Researcher: A loop leucine beside a proline marks this site, with side chains from two binder helices gathered around it. The target is a thiamine-binding protein domain-containing protein from Bacillaceae.

Target sequence: MSTVLAGIQLLPNLKEDHTGGMIDHSLQLVEKSGLRYEVGPLETVVEGDLDSVMSLIQSIQEDAIQTGADELLSHVKIHYRKDGVSFEDKK

The starting minibinder, 87 residues long: SEERYRRIMARLERLFAEADELGDARLDNIKRILRRQFAAGKAELDEIEASGESEAKKEYKRRDLMDEMEDSLDAVEYVIDMVRRRQ

Predicted structure:
């Protein structure tokens, strides 16, 4: 079973500041996913199989729009290796 | 290292100036987010420097964090370009 690391940064284009509630709700989705994660200053990194990670990313984007964002840029980077990538592999 | 951080911050300020020229309220929110995130990133760079970890581990962490900062600048530049094209 191969795991990936995904760095996720949300940049909503809001005319009104709704980001606090949206960010909190997005973090709840990450926690409810059951995937391991670390919150950094610029992004949240999640670890899991590719399907689970992609499903979480989709849910976060849909939730941001539903929560009030008119437009969202999601900056995602995925580190994918044949033998898997985990938090323990980061140096 | 410190020179890379200075270049990152100089680029951030240039992108903010470009966003200001466009006058789009949505870019104001992105600026507030990035200011907070980059301030937290600077604080983390300072913690890395003050830590008792090996220099090799510090260097890895600094590089990783500054890579994330540059990735964020690329994303912001993309948004600015999209707003500019709509004007």
């Amino acid at each position: 079973m191969s795991t990936v690391l995904a760095g996720i940064q949300l940049l909503p284009n809001l005319k009104e500041d709704h980001t606090g509630g949206m960010i909190d709700h997005s973090l709840q989705l990450v926690e409810k996913s059951g995937l391991r994660y670390e919150v950094g200053p610029l992004e949240t990194v999640v670890e899991g199989d590719l399907d689970s990670v992609m499903s979480l990313i989709q849910s976060i984007q849909e939730d941001a729009i539903q929560t009030g964002a008119d437009e969202l840029l999601s900056h995602v980077k995925i580190h994918y290796r044949k033998d898997g990538v985990s938090f323990e592999d980061k140096k | 290292s410190e020179e890379r951080y200075r270049r990152i911050m100089a680029r951030l300020e240039r992108l903010f100036a470009e966003a200001d020229e466009l006058g789009d309220a949505r870019l104001d929110n992105i600026k507030r987010i990035l200011r907070r995130q980059f301030a937290a990133g600077k604080a983390e760079l300072d913690e890395i420097e003050a830590s008792g970890e090996s220099e090799a581990k510090k260097e890895y962490k600094r590089r990783d964090l500054m890579d994330e900062m540059e990735d964020s600048l690329d994303a912001v530049e993309y948004v600015i370009d999209m707003v500019r094209r709509r004007q």

Modeller: Every structure here, and every gain or loss in binding, is a computed prediction that no measurement has confirmed.

Researcher: The first step changes the binder by Q37->M/L65->V/R86->K. Q37 hydrogen-bonds to target Q9 and rests against target P41 and L42, which L65 only grazes. R86 forms a salt bridge with target E71. What happens?

Modeller: The step is predicted to destabilize the complex, so the starting design remains the current lead. M37 keeps only target L42, V65 hardly reaches it, and K86 has no steady partner. Losing the polar links probably costs more than binder E68 gains through new contacts with target Q9 and L42.

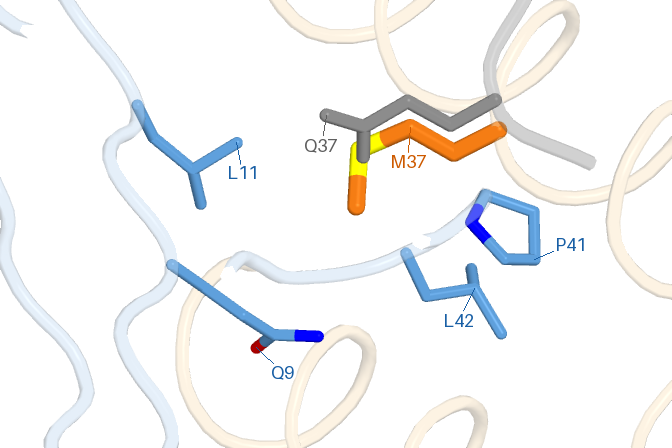
Binder Q37->M with target Q9, L11, P41 and L42, showing the old side chain in gray, the new in orange and the target's residues in blue. The close-ups each come from a single predicted structure, whose polar contacts are dashed; the discussion ignores those that don't recur across predictions.

Researcher: What about I30->P/Q37->L? I30 brushes target P12 and N13, and Q37 has its bond to target Q9.

Modeller: A large destabilization is predicted, and the binder can no longer be placed reliably. Proline may disrupt helix 2, and leucine cannot supply glutamine's side-chain hydrogen bond.

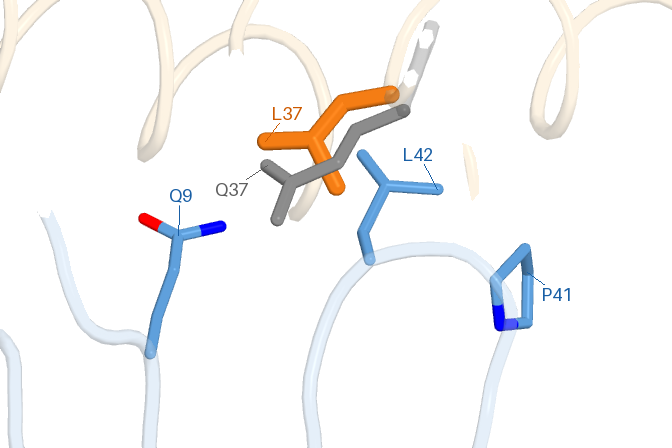
Binder Q37->L with target Q9, P41 and L42.

Researcher: Next is N29->K/L65->V/A75->Y. N29 lies against target L14, L65 skirts the target's P41–L42 loop, and A75 sits on target H75.

Modeller: These are predicted to destabilize the complex greatly. There is no trustworthy pose to read contacts from, though tyrosine may be too large for alanine's place on helix 3.

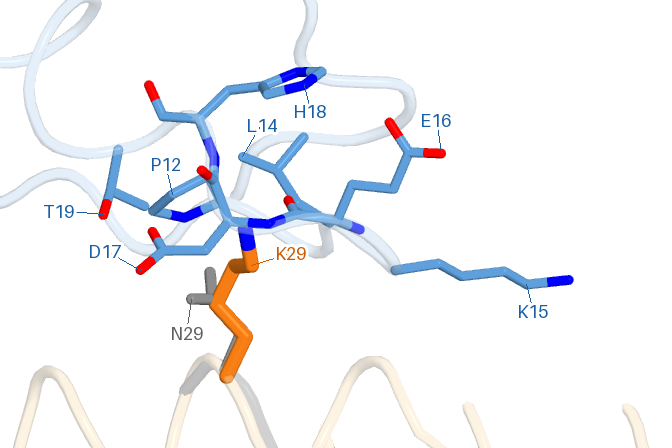
Binder N29->K, laid onto the earlier design's pose, with target P12, L14, K15, E16, D17, H18 and T19.

Researcher: And L34->A/D64->W/L65->W? Their contacts are faint: L34 with target Q9 and L11, D64 with target K90, and L65 with target P41 and L42.

Modeller: The complex is predicted to be far less stable, with no dependable binding arrangement. Adjacent tryptophans could crowd the interface, while alanine could leave a gap beside helix 2.

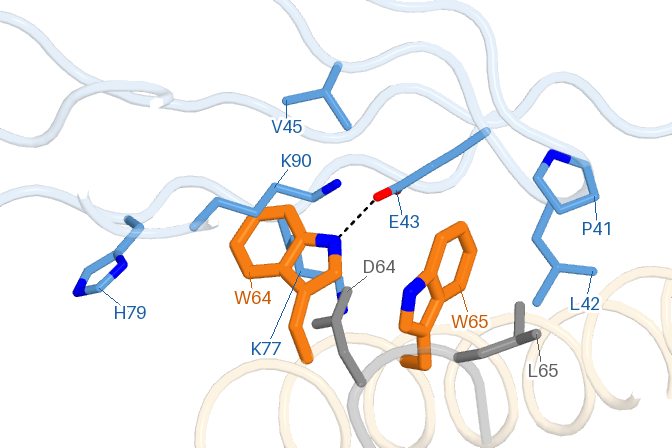
Binder D64->W/L65->W with target P41, L42, E43, V45, K77, H79 and K90.

Researcher: How does L34->I/E68->D fare? L34 grazes target Q9 and L11, and E68 lies against target E43, negative charge beside negative charge.

Modeller: Predicted stability is about unchanged, so neither substitution is kept. I34 stays marginal. D68 gains contact with target L42 and a salt bridge to target K77, but the like charge remains close and binder Q37 loses target P41. These effects may cancel.

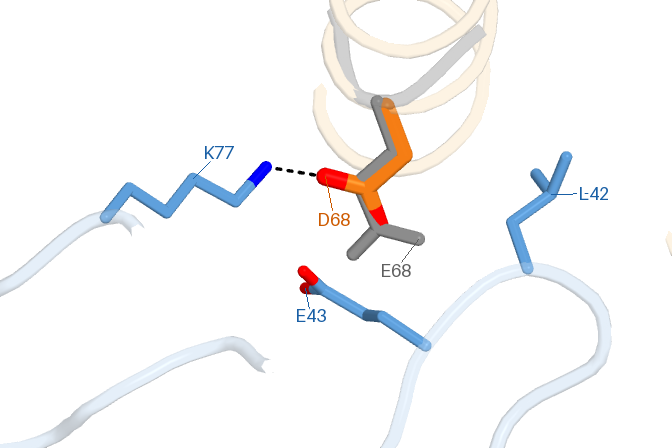
Binder E68->D with target L42, E43 and K77.

Researcher: Then comes R36->I/G41->M, on helix 2. R36 only just reaches target I23, as binder G41 does target P41.

Modeller: This pair is predicted to destabilize the complex severely, leaving the pose uncertain. Methionine may not fit where glycine faces the target loop, but losing arginine could also matter.

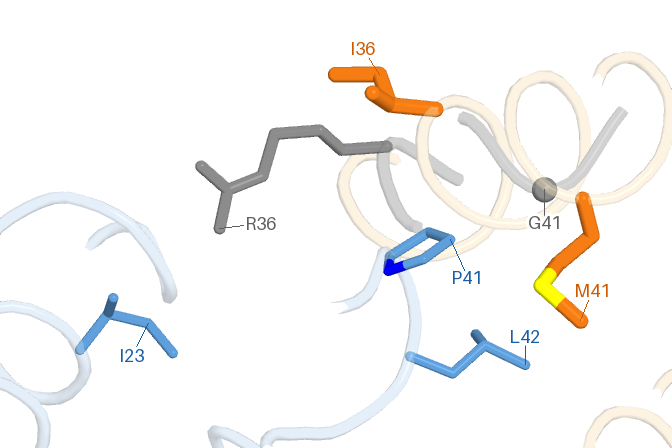
Binder R36->I/G41->M with target I23, P41 and L42.

Researcher: What of G41->S/E68->F, replacing the same glycine near target P41 and the glutamate against target E43?

Modeller: Destabilization is predicted. S41 brushes the target loop, and F68 spreads across target Q9, L42, E43, H75 and K77, while binder A75 loses target H75. The ring may nudge helix 3 aside, or serine's hydroxyl may suit the nonpolar loop poorly.

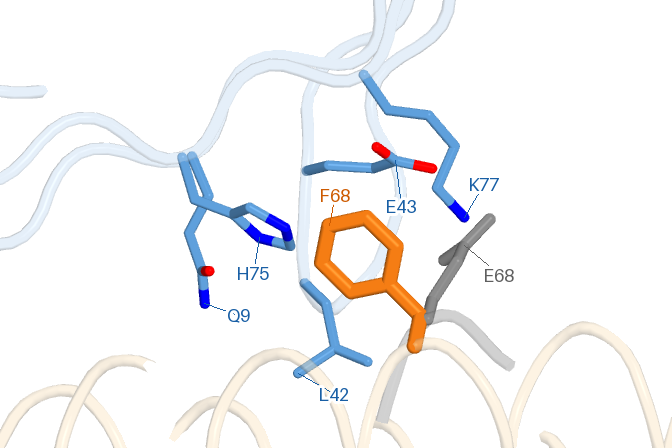
Binder E68->F with target Q9, L42, E43, H75 and K77.

Researcher: Now E53->L/E68->L/V79->A. E53 is in a binder loop with no steady target contact, E68 adjoins target E43, and V79 rests on target L73.

Modeller: The prediction is essentially neutral, and the starting design is still the current lead. L53 finds no partner, L68 meets target L42 and E43, and A79 scarcely reaches target L73. Relief of charge repulsion might offset the lost packing.

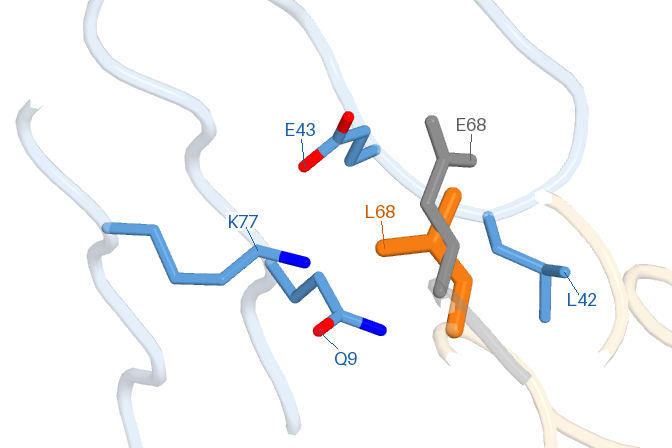
Binder E68->L with target Q9, L42, E43 and K77.

Researcher: And E44->L/V76->L? E44 leans on target P41, and V76 lightly touches target L11.

Modeller: They are predicted neither to stabilize nor to destabilize the complex appreciably, and are dropped. L44 still covers target P41, while L76 has no lasting contact. Position 44 probably offers that proline a carbon surface, with charge mattering little.

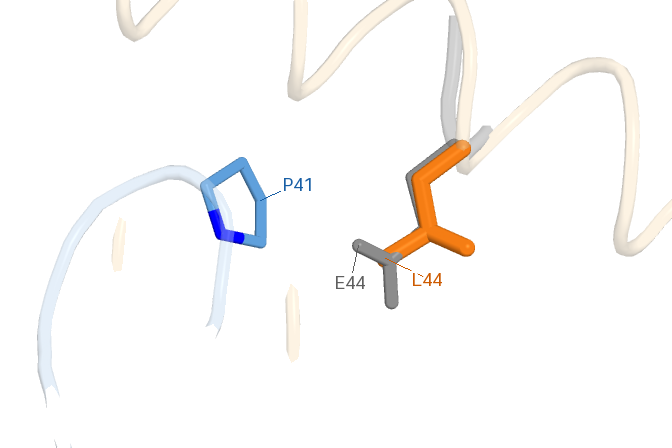
Binder E44->L with target P41.

Researcher: Next is R26->L/D28->R. R26 lies along target N13 and K15 and forms a salt bridge with target E71. D28 has no steady target partner.

Modeller: This step is predicted to stabilize the complex and becomes the current lead. L26 nestles against target N13 and E71, while R28 makes no steady contact. Nearby, binder N29 hydrogen-bonds to target N13, binder I30 meets target L11, and binder R32 bonds to the backbone of target L14. Helix 2 seems to seat better despite the lost salt bridge, though neither substitution is tested alone.

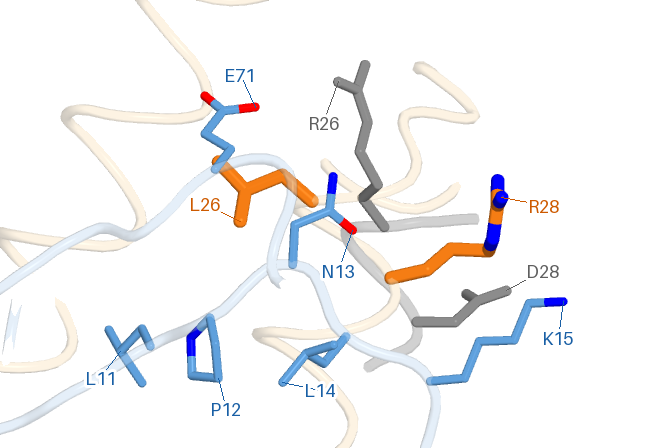
Binder R26->L/D28->R with target L11, P12, N13, L14, K15 and E71.

Researcher: From there, what does R36->Y/A40->P/V79->L do? R36 now forms a salt bridge with target E16, A40 touches target P41, and V79 contacts target L73.

Modeller: It is predicted to destabilize the complex sharply, and no reliable pose emerges. Tyrosine cannot keep the salt bridge, and proline may distort helix 2.

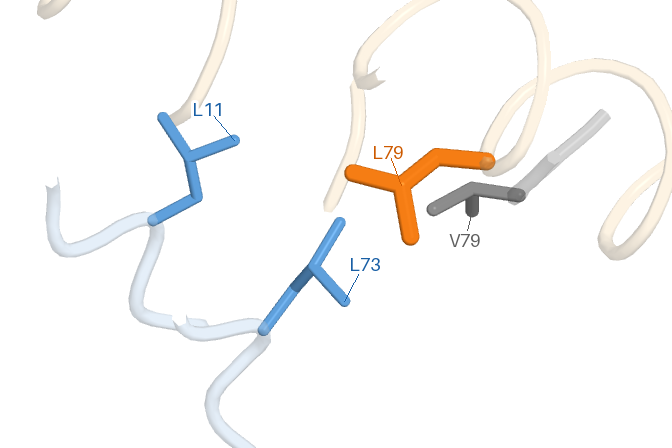
Binder V79->L with target L11 and L73.

Researcher: How about R32->S/I33->T/S72->L? R32 hydrogen-bonds to the target's L14 backbone and T19 and lies against its E16. I33 covers target L11, P12 and T19, and S72 bonds to target Q9.

Modeller: The predicted effect is destabilizing. S32 bonds to target E16 instead, T33 keeps only target L11, and L72 presses on target Q9 and L42 without a hydrogen bond. Despite some gains elsewhere, binder Q37 loses both those target residues and binder F38 loses target L42. Shorter side chains may loosen helix 2 while leucine displaces its neighbours.

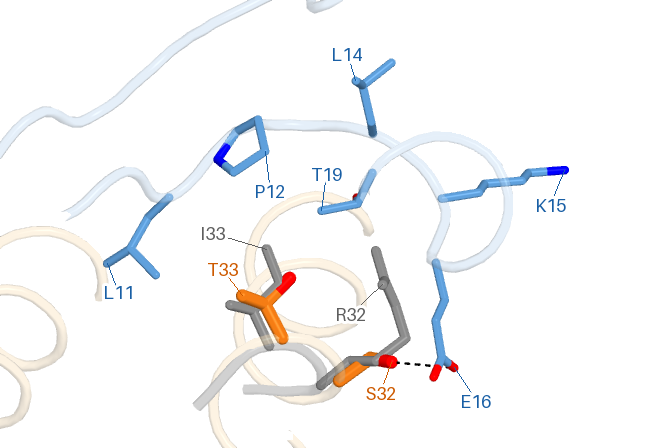
Binder R32->S/I33->T with target L11, P12, L14, K15, E16 and T19.

Researcher: Then L26->I/Y60->Q. L26 sits against target N13 and E71, and Y60 grazes target K90.

Modeller: Predicted stability holds about level, so the current lead stays. I26 keeps the same partners, suggesting that either aliphatic shape fits. Q60 hydrogen-bonds to the backbone of target K90 without evident benefit.

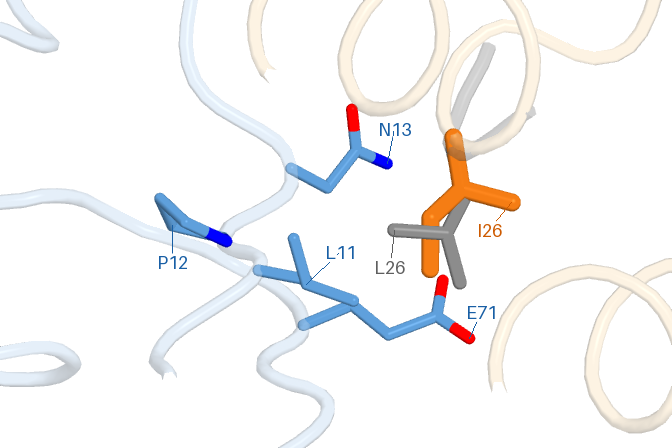
Binder L26->I with target L11, P12, N13 and E71.

Researcher: What about L34->Y/R86->K? L34 skims target Q9 and L11, and R86 pairs with target E71.

Modeller: Together they are predicted to destabilize the complex. Y34 bonds to target Q9 and contacts target L11, and other helix 2 contacts shift, with binder N29 trading target N13 for the backbone of target P12. K86 loses the salt bridge, as in the first step. Arginine's reach may matter, although that substitution never appears alone.

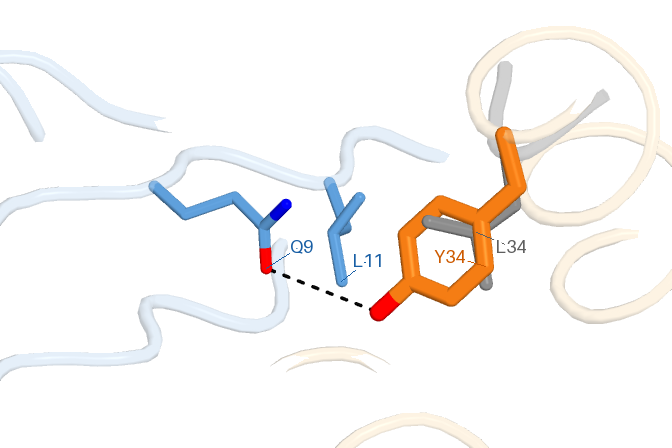
Binder L34->Y with target Q9 and L11.

Researcher: Now G41->A/E53->L/V79->A. G41 brushes target P41 and L42, E53 has no steady partner, and V79 rests on target L73.

Modeller: Stabilization is predicted, and all three enter the current lead. A41 settles against target P41 and L42, L53 stays free of the target, and A79 largely gives up target L73. A methyl group plausibly fills a small nonpolar gap at the loop. The other two substitutions appeared in a neutral step earlier, which fits that reading without isolating the cause.

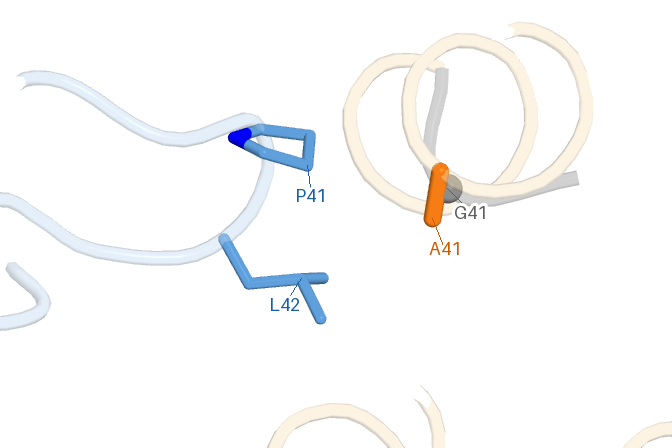
Binder G41->A with target P41 and L42.

Researcher: And E44->Q/S72->D? E44 contacts target P41, and S72 hydrogen-bonds to target Q9.

Modeller: The pair is predicted to destabilize the complex greatly. Both contacts survive, while binder N29 swaps target N13 for the backbone of target P12 and binder Y60 loses its packing against target K90. That hardly explains so large an effect. One possibility is the cost of burying aspartate's charge.

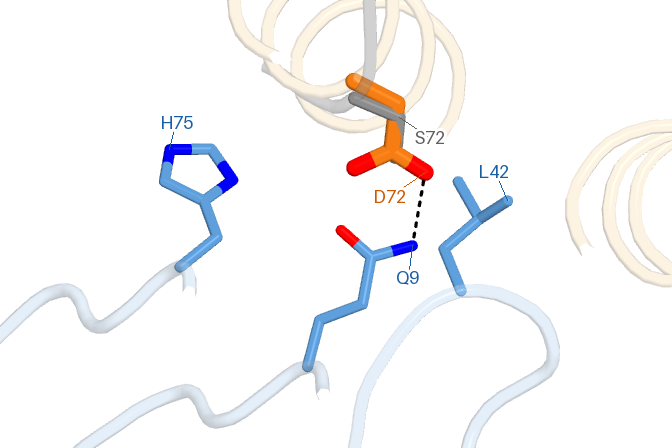
Binder S72->D with target Q9, L42 and H75.

Researcher: What does A25->S/M66->L do? A25 just reaches target N13, and M66 has no steady target contact.

Modeller: It is predicted to stabilize the complex, and both substitutions are kept. S25 hydrogen-bonds to target N13, L66 has no target partner, and binder A40 loses target P41. The new bond may help, but so might leucine's effect within the binder.

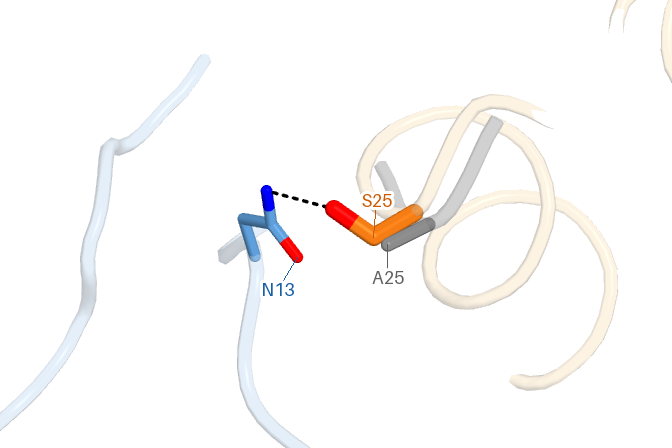
Binder A25->S with target N13.

Researcher: Which design comes out best overall?

Modeller: The one carrying A25->S/R26->L/D28->R/G41->A/E53->L/M66->L/V79->A, predicted to form a far more stable complex than the starting design.

Its sequence: SEERYRRIMARLERLFAEADELGDSLLRNIKRILRRQFAAAKAELDEIEASGLSEAKKEYKRRDLLDEMEDSLDAVEYAIDMVRRRQ

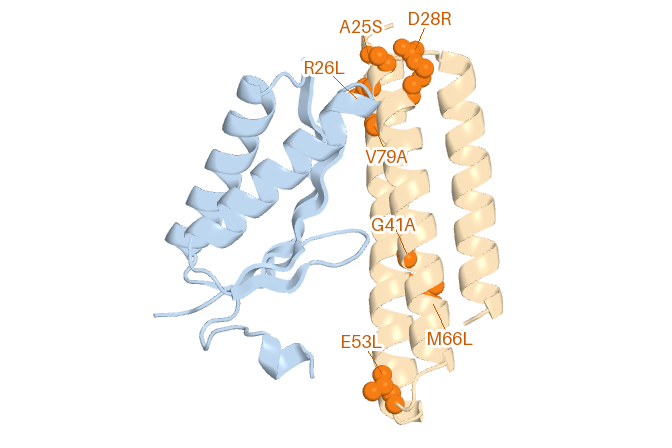
The whole final complex, with the target pale blue, the binder pale orange and side chains that differ from the start as orange spheres.

Researcher: So what does this target want from a binder?

Modeller: The predictions favor close nonpolar packing with neutral hydrogen bonds among it. Binder F38, M69 and a small A41 surround target L42, while binder I30, I33 and L34 cover target L11. Binder A75 and Y78 lie on target H75 and L73, respectively. Target Q9 takes uncharged polar partners, binder Q37 and S72, and target N13 takes binder S25 and N29, with an aliphatic side chain at binder position 26.

They also favor long arginines: binder R32 for the target's L14 backbone and T19, binder R36 for target E16, and binder R86 for target E71.

The steps predicted to destabilize the complex argue against proline in helix 2, much added bulk at binder positions 41, 64, 65 or 75, a nonpolar replacement at 37, and charge or bulk at 72. Each of those came with other substitutions, so the individual cautions remain inferences.